A binder for this site on the phage antirepressor protein had to deal with two kinds of chemistry at once. Helices and loops brought hydrophobic side chains, which favor burial, close to charged groups and exposed backbone, which need polar partners once water is displaced.

Target sequence: MTAEISKATFGMTPKEYKSFKGLEQENLRDHMNDLELIFSMLGERVSTEITRTEDAQGYARVENAARRGGRVAGNARKETEKELGRPVISKENYLSGPKRNKKVGYKRER

Starting nanobody sequence: EVQLVESGGGLVQAGGSLRLSCAASGFTLSSYNVDWYRQAPGKQRVVVASIYRRGYTDYSNSVKGRFTISRDNAKNTVYLQMNSLKPEDTAVYYCAASKTYGYLPKEYDYWGQGTQVTVSS

Folding the sequences together gives this model.
Amino acid sequence: MTAEISKATFGMTPKEYKSFKGLEQENLRDHMNDLELIFSMLGERVSTEITRTEDAQGYARVENAARRGGRVAGNARKETEKELGRPVISKENYLSGPKRNKKVGYKRER
Amino acid sequence: EVQLVESGGGLVQAGGSLRLSCAASGFTLSSYNVDWYRQAPGKQRVVVASIYRRGYTDYSNSVKGRFTISRDNAKNTVYLQMNSLKPEDTAVYYCAASKTYGYLPKEYDYWGQGTQVTVSS
């Protein structure tokens, strides 16, 4: 996820986001909860669709598409937070386990 | 005059406990999300605990199970109960308040001045 998409979607660059979760070299996606992943994918996908729809070429036009796609996802994130009464972005990381999907409705271990 | 004031810091032995207070004056703290941050020497300021307007709480992995954030609206105060303290908990602790869901220090409406916590071995 580019810095422009990340800033528009989550209000943070990838470096800031990693710092918020207490990560250094780890892959940020491995430490995102389901909603974080959904909004990340939305921002990336909308940015790609805008780029294709407008036939955006060159750095400035691709960057503009990235900001606009990320803004769509960022607005959805903010509306979600308003309805939930809590942030979407978790302070938690999964450094103690390789991956953890608590939200999939099962536990392989107790 | 609007301010947040932390108190309750001090020197404590490893394994001990402290309770930090974050008292607001000039505004109603119950309308705000409140976060506790800490900054260890030479390190950046990081969030450790949060309490949100609907009563949800959240903790960083480093303090989960040991620290408890709570709110007393009658006293316009938020607390951080810190148990089983370790030398790595040594830091200046700050409280911060925001009406939004702030992720970065610049997104908070109010910051306290900080209170020092020192955990000796």

All structures and effects on binding described here were computed predictions, with none measured at the bench. Numbering is sequential along each chain and follows no antibody scheme.

At the start, the nanobody's CDR3 laid Y101 against target E81 and G85 to P87, and Y103 among target M12, F20, P87 and I89. In CDR2, S50, Y52 and D58 converged on target K91, while R54 reached the backbone of target E83. Framework residues added contacts around target F20 and E92. Each step made substitutions in the best nanobody so far, the parent.

The first step combined Y56D with Y103V and scored above the starting design. Y56 had rested on target R86, whereas the aspartate found no lasting partner. Valine kept the contacts with target F20, P87 and I89, but gave up M12 and the tyrosine's hydrogen bonds to E81 and the V88 and I89 backbone. Binder Y52 and Y101 also lost hydrogen bonds, while L104 picked up target G11. These changes, mostly losses, did not explain the gain, though a negative charge near target R86 may have helped. Both substitutions were carried forward.

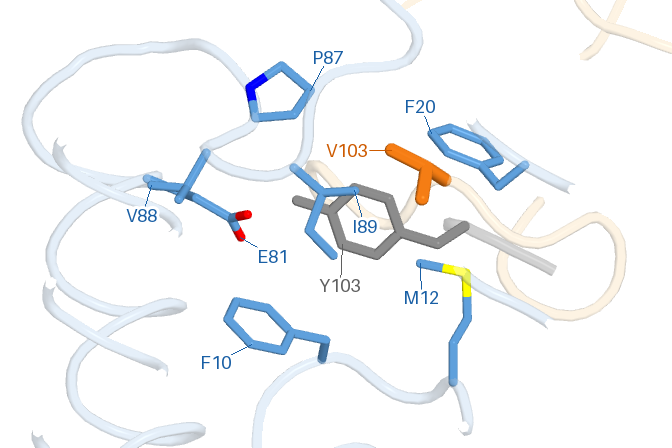
Y103V is shown among target M12, F20, E81, P87 and I89, with the old side chain gray, the new one orange and target residues blue. Throughout, dashed lines are the polar contacts of just the one model drawn; only those that persist from model to model count as bonds in the text.

With Y101F and V103Y, predicted affinity was lower than the parent's. Phenylalanine covered the same target residues as Y101, and the restored Y103 recovered target M12 and its hydrogen bonds to E81, V88 and I89. The interface looked richer, so the contacts offered no clear reason for the decline. The parent stayed.

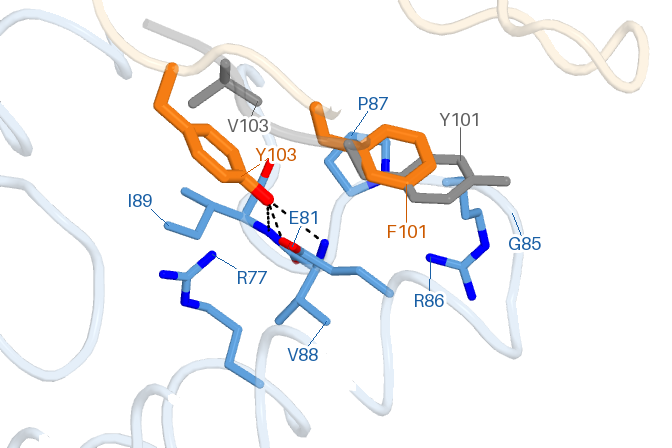
V103Y and Y101F are shown beside target E81 and G85 to I89.

Y52Q and R54K together scored far below the parent, and the variant could not be placed reliably on the target. Y52 had lain against target R86 and P87, and R54 had hydrogen bonded to the backbone of target K82 and E83. Glutamine lacks the flat ring, and lysine keeps the charge without arginine's spread of donors, so either loss could have mattered.

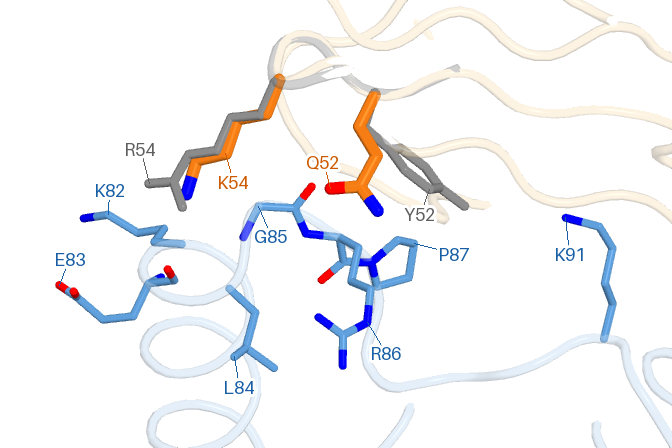
R54K and Y52Q are laid onto the parent's pose near target K82 to P87 and K91.

The next step paired Y59W with Y101F and was expected to reduce affinity. Tryptophan, like the tyrosine before it, only grazed the target near K91 and E92, and F101 kept its predecessor's packing. Binder V103 exchanged target P87 for M12, and L104 left target G11. That suggested a small shift in CDR3, but neither substitution could be singled out, and neither was kept.

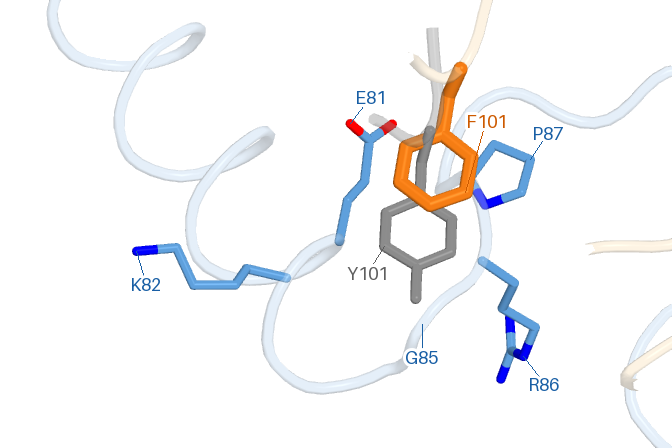
Y101F is shown against target E81, K82, G85, R86 and P87.

Predicted affinity was much lower with Y101V and V103L, for which no dependable binding geometry emerged. In the parent, Y101 had spanned target E81 and G85 to P87, while V103 touched target F20, P87 and I89. A short, branched valine probably could not cover the ring's footprint, and the variant had no aromatic side chain at either position.

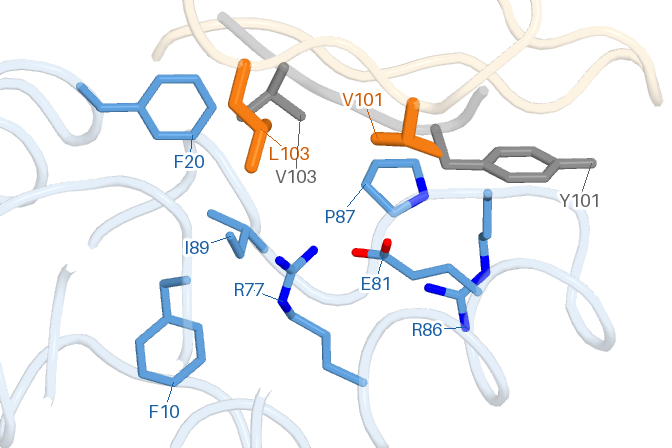
Y101V and V103L are shown with target F20, E81, R86, P87 and I89.

R54N, D56Y and V103Y gave a variant that scored below the parent. Asparagine bonded to the backbone of target L84 and G85, in place of arginine's K82 and E83. Y56 returned to target R86, and Y103 regained its hydrogen bonds. This was simply the starting sequence plus R54N, and since the start also trailed the parent, the result said little about asparagine itself.

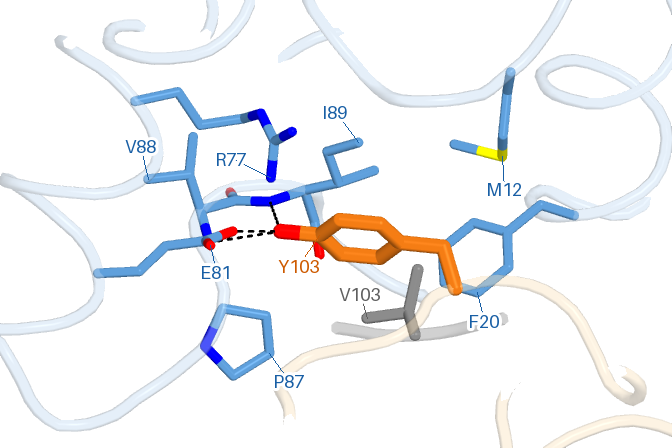
V103Y is shown among target M12, F20, E81, P87, V88 and I89.

The combination of D58N, Y59S and Y101E was expected to reduce affinity sharply, and its placement on the target was uncertain. Neutralizing D58 might have eased repulsion from target E92, and Y59 had made only marginal contact. Y101E, however, replaced a ring lying against target E81 with another negative charge. That seemed the likeliest cause, although it was not isolated.

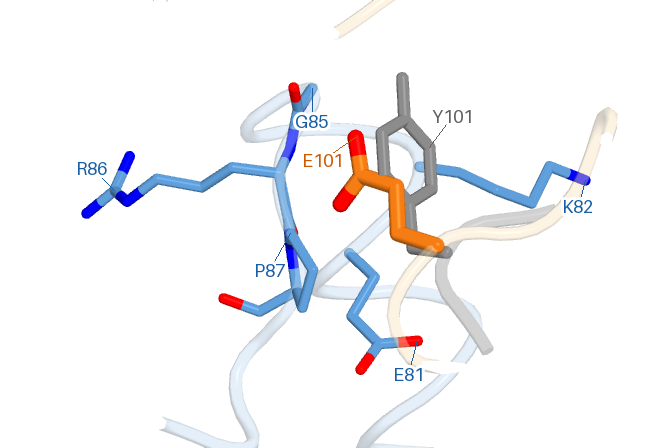
Y101E is laid onto the parent's pose beside target E81, K82 and G85 to P87.

Y101F, G102A and V103Y together scored above the parent. F101 kept the packing on target E81 and G85 to P87. Y103 added target M12 to valine's contacts and again bonded to target E81 and the V88 and I89 backbone. Those two substitutions had lost against this same parent in the second step, so G102A made the difference. Neither glycine nor alanine held a steady contact there, and I would infer that the methyl group restricted CDR3 in a way that suited the flanking rings. All three passed into the new parent.

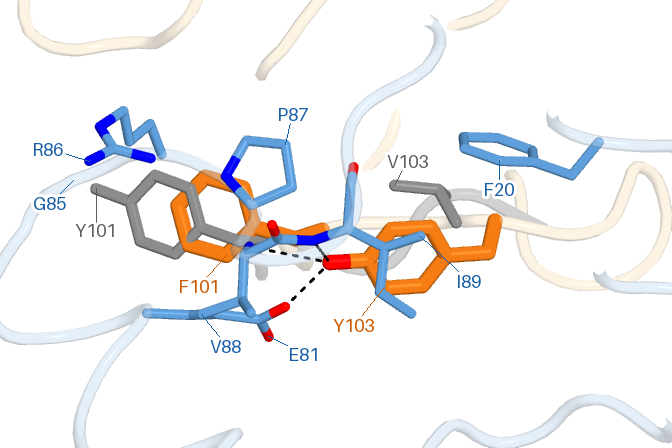
V103Y and Y101F are shown with target F20, E81 and G85 to I89.

For Y59L with Y103L, predicted affinity was lower. L59 remained peripheral, just brushing target K91. L103 still touched target M12, F20 and I89, but lost P87 and all of the tyrosine's hydrogen bonds. Binder D58 gained a salt bridge and a backbone hydrogen bond with target K91, evidently without compensating. In this version of CDR3, hydrophobic packing alone at position 103 may have been insufficient.

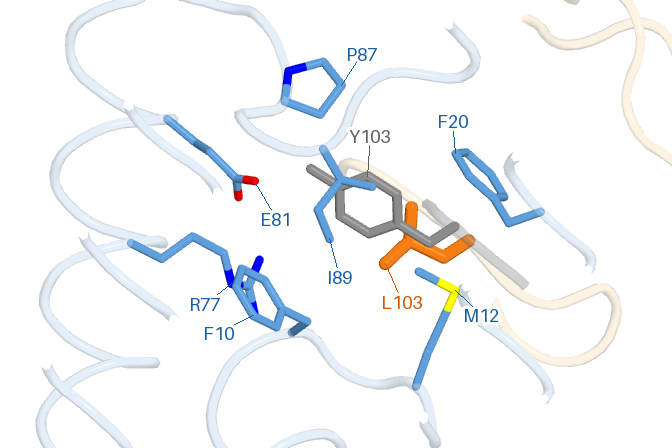
Y103L is shown among target F10, M12, F20, E81, P87 and I89.

A step carrying Y52H, Y59H and F101I scored far below the parent and yielded no trustworthy complex. Y52 and F101 had both pressed on target R86 and P87, with Y52 also bonding to target K91. A smaller, more polar histidine and a branched isoleucine plausibly weakened that shared hold on the loop. Position 59 had little direct contact to lose.

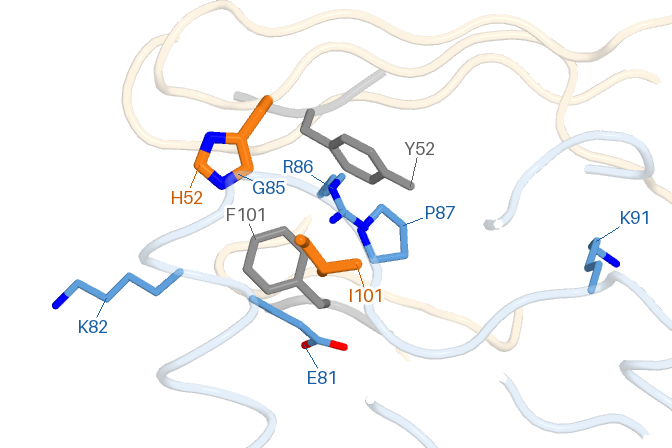
F101I and Y52H are shown near target E81, G85, R86, P87 and K91.

Y59W and K99T were expected to enhance affinity, and both were carried forward. W59 still only skimmed target K91 and E92, and neither lysine nor threonine at 99 made persistent contact. The visible change was a salt bridge from binder D58 to target K91. Tryptophan may have positioned its neighbor, or removing a positive charge may have helped near the target's basic residues. Y59W had appeared in an earlier losing pair, so it could not take the credit alone.

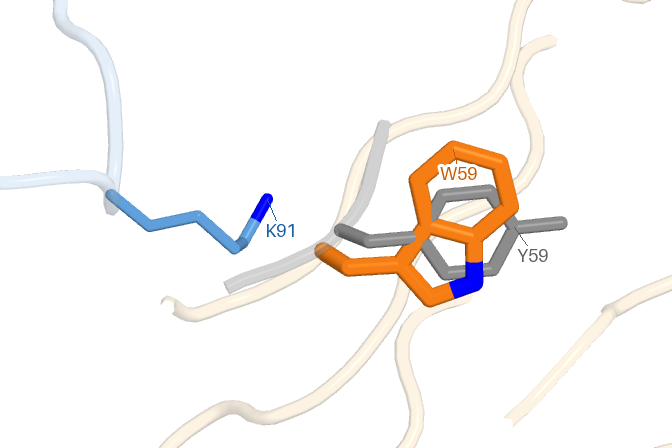
Y59W is shown beside target K91.

Y52I with R54S gave a much lower predicted affinity. Isoleucine still lay against target R86 and P87 but could not hydrogen bond to K91. Serine lost arginine's hold on the target's K82 and E83 backbone and on G85, and the salt bridge from binder D58 disappeared too. A hydrogen bond gained between binder N61 and target N93 did not offset this. CDR2 appeared to need reach and polar groups as well as packing.

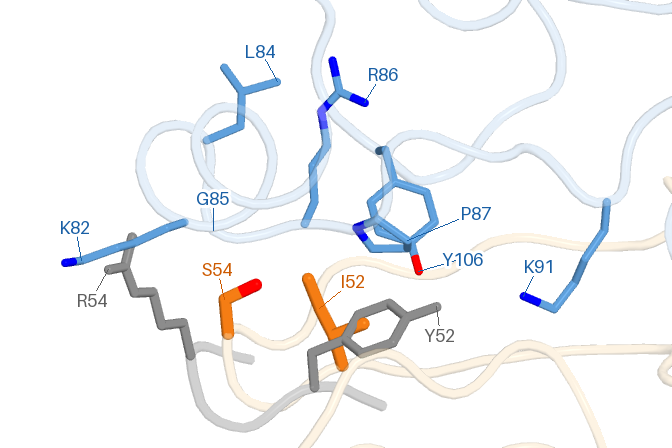
Y52I and R54S are shown with target K82, G85, R86, P87 and K91.

The S50T and R54Y variant scored far below the parent, with no convincing docked arrangement. S50 had hydrogen bonded to target K91, and threonine's extra methyl may have crowded that spot. R54 had met the end of a target helix at K82 and E83, where free backbone carbonyls favor a positive donor. A neutral tyrosine was probably a poor replacement.

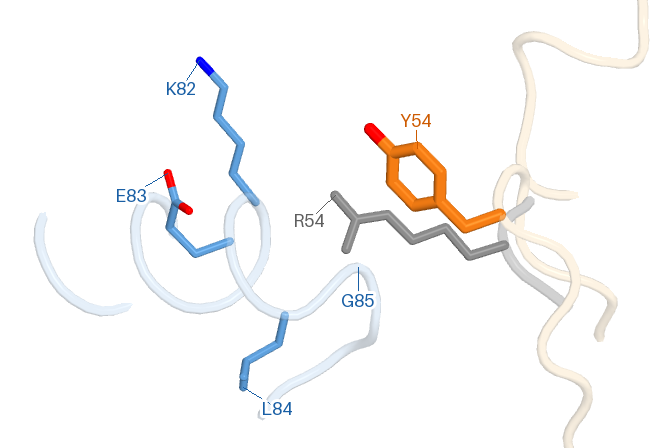
R54Y is shown next to target K82, E83, L84 and G85.

S50D and D56H were expected to reduce affinity greatly. D50 turned serine's hydrogen bond with target K91 into a salt bridge, and H56 settled against target R86, which D56 had scarcely reached. Yet binder D58 lost its own bridge to K91, and R54 lost its bond to the target K82 backbone. The two aspartates may have competed for one lysine, while histidine removed a potentially useful negative charge.

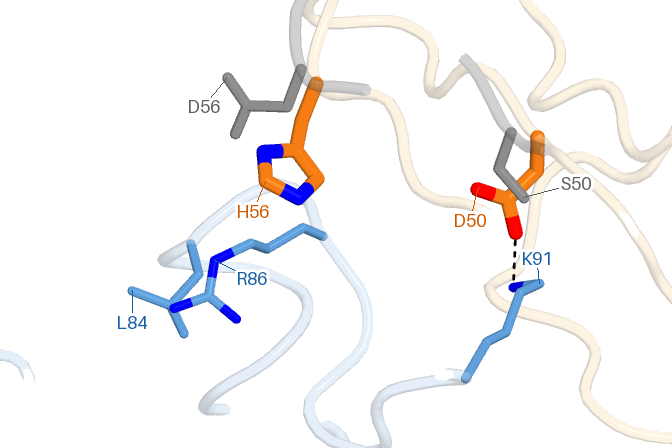
D56H and S50D are shown with target L84, R86 and K91.

With R54Q, D58Y and F101N, predicted affinity was far lower and the binding mode was unresolved. The substitutions removed the arginine at the target's helix end, the carboxylate paired with target K91 and the ring over target G85 to P87. Any of these losses could have contributed.

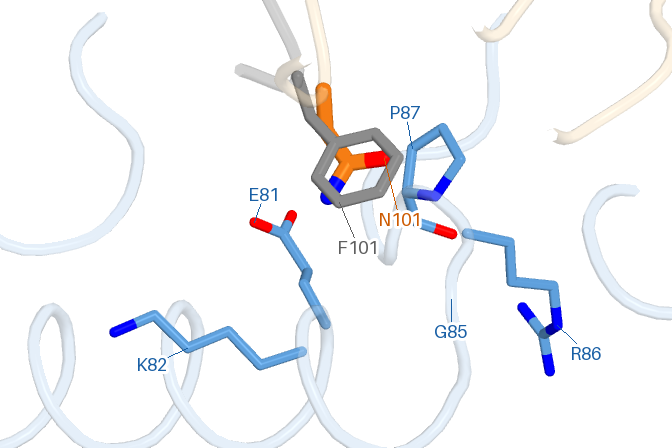
F101N is shown against target E81, K82, G85, R86 and P87.

S50A, R54W and F101M scored far below the parent, leaving no reliable contacts to inspect. Alanine lacked the hydroxyl that had engaged target K91, and tryptophan offered bulk without arginine's charge. Methionine was hydrophobic but probably too flexible to replace a flat ring against the target loop. Their separate effects could not be distinguished.

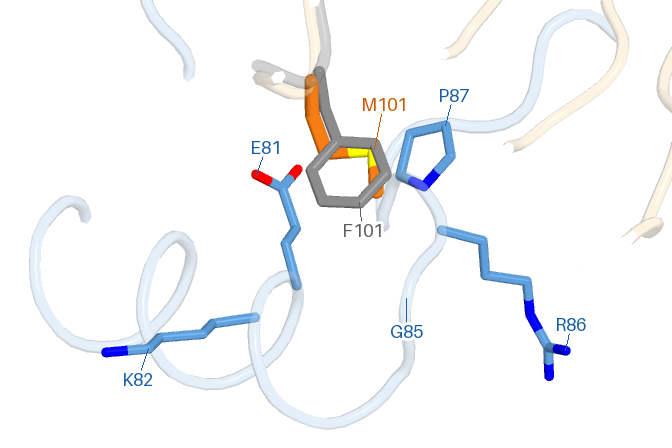
F101M is shown beside target E81, K82 and G85 to P87.

The best design was the one formed in the eleventh step. It carried Y56D, Y59W, K99T, Y101F and G102A, with Y103 restored. It scored far above the start, although its predicted interface was only moderately confident.

Final nanobody sequence: EVQLVESGGGLVQAGGSLRLSCAASGFTLSSYNVDWYRQAPGKQRVVVASIYRRGDTDWSNSVKGRFTISRDNAKNTVYLQMNSLKPEDTAVYYCAASTTFAYLPKEYDYWGQGTQVTVSS

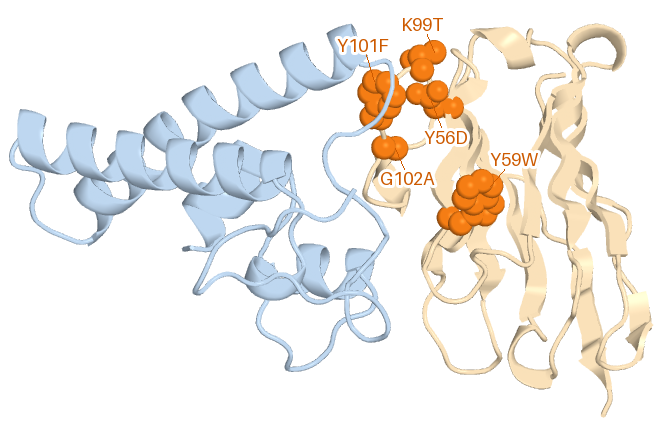
The whole final complex is shown with the target pale blue, the binder pale orange and the side chains that differ from the start as orange spheres.

Taken together, the predictions favored a binder with two aromatic rings in CDR3: F101 over target E81 and G85 to P87, and Y103 among target M12, F20, P87 and I89, with hydrogen bonds to E81 and the loop backbone. That pair did better with alanine than with glycine between them. In CDR2, the favored arrangement surrounded target K91 with a small hydroxyl at S50, a tyrosine at 52 and a carboxylate at D58, while the long, positive R54 met the backbone of target K82 and E83. Binder D56, W59 and T99 came with improvements but made little direct contact.

The predictions disfavored variants with a nonaromatic residue at binder position 101, a replacement for S50, Y52 or R54, or an extra acid competing for target K91. Those substitutions always came in combinations, so the case for preserving the whole arrangement was stronger than the case for any single member.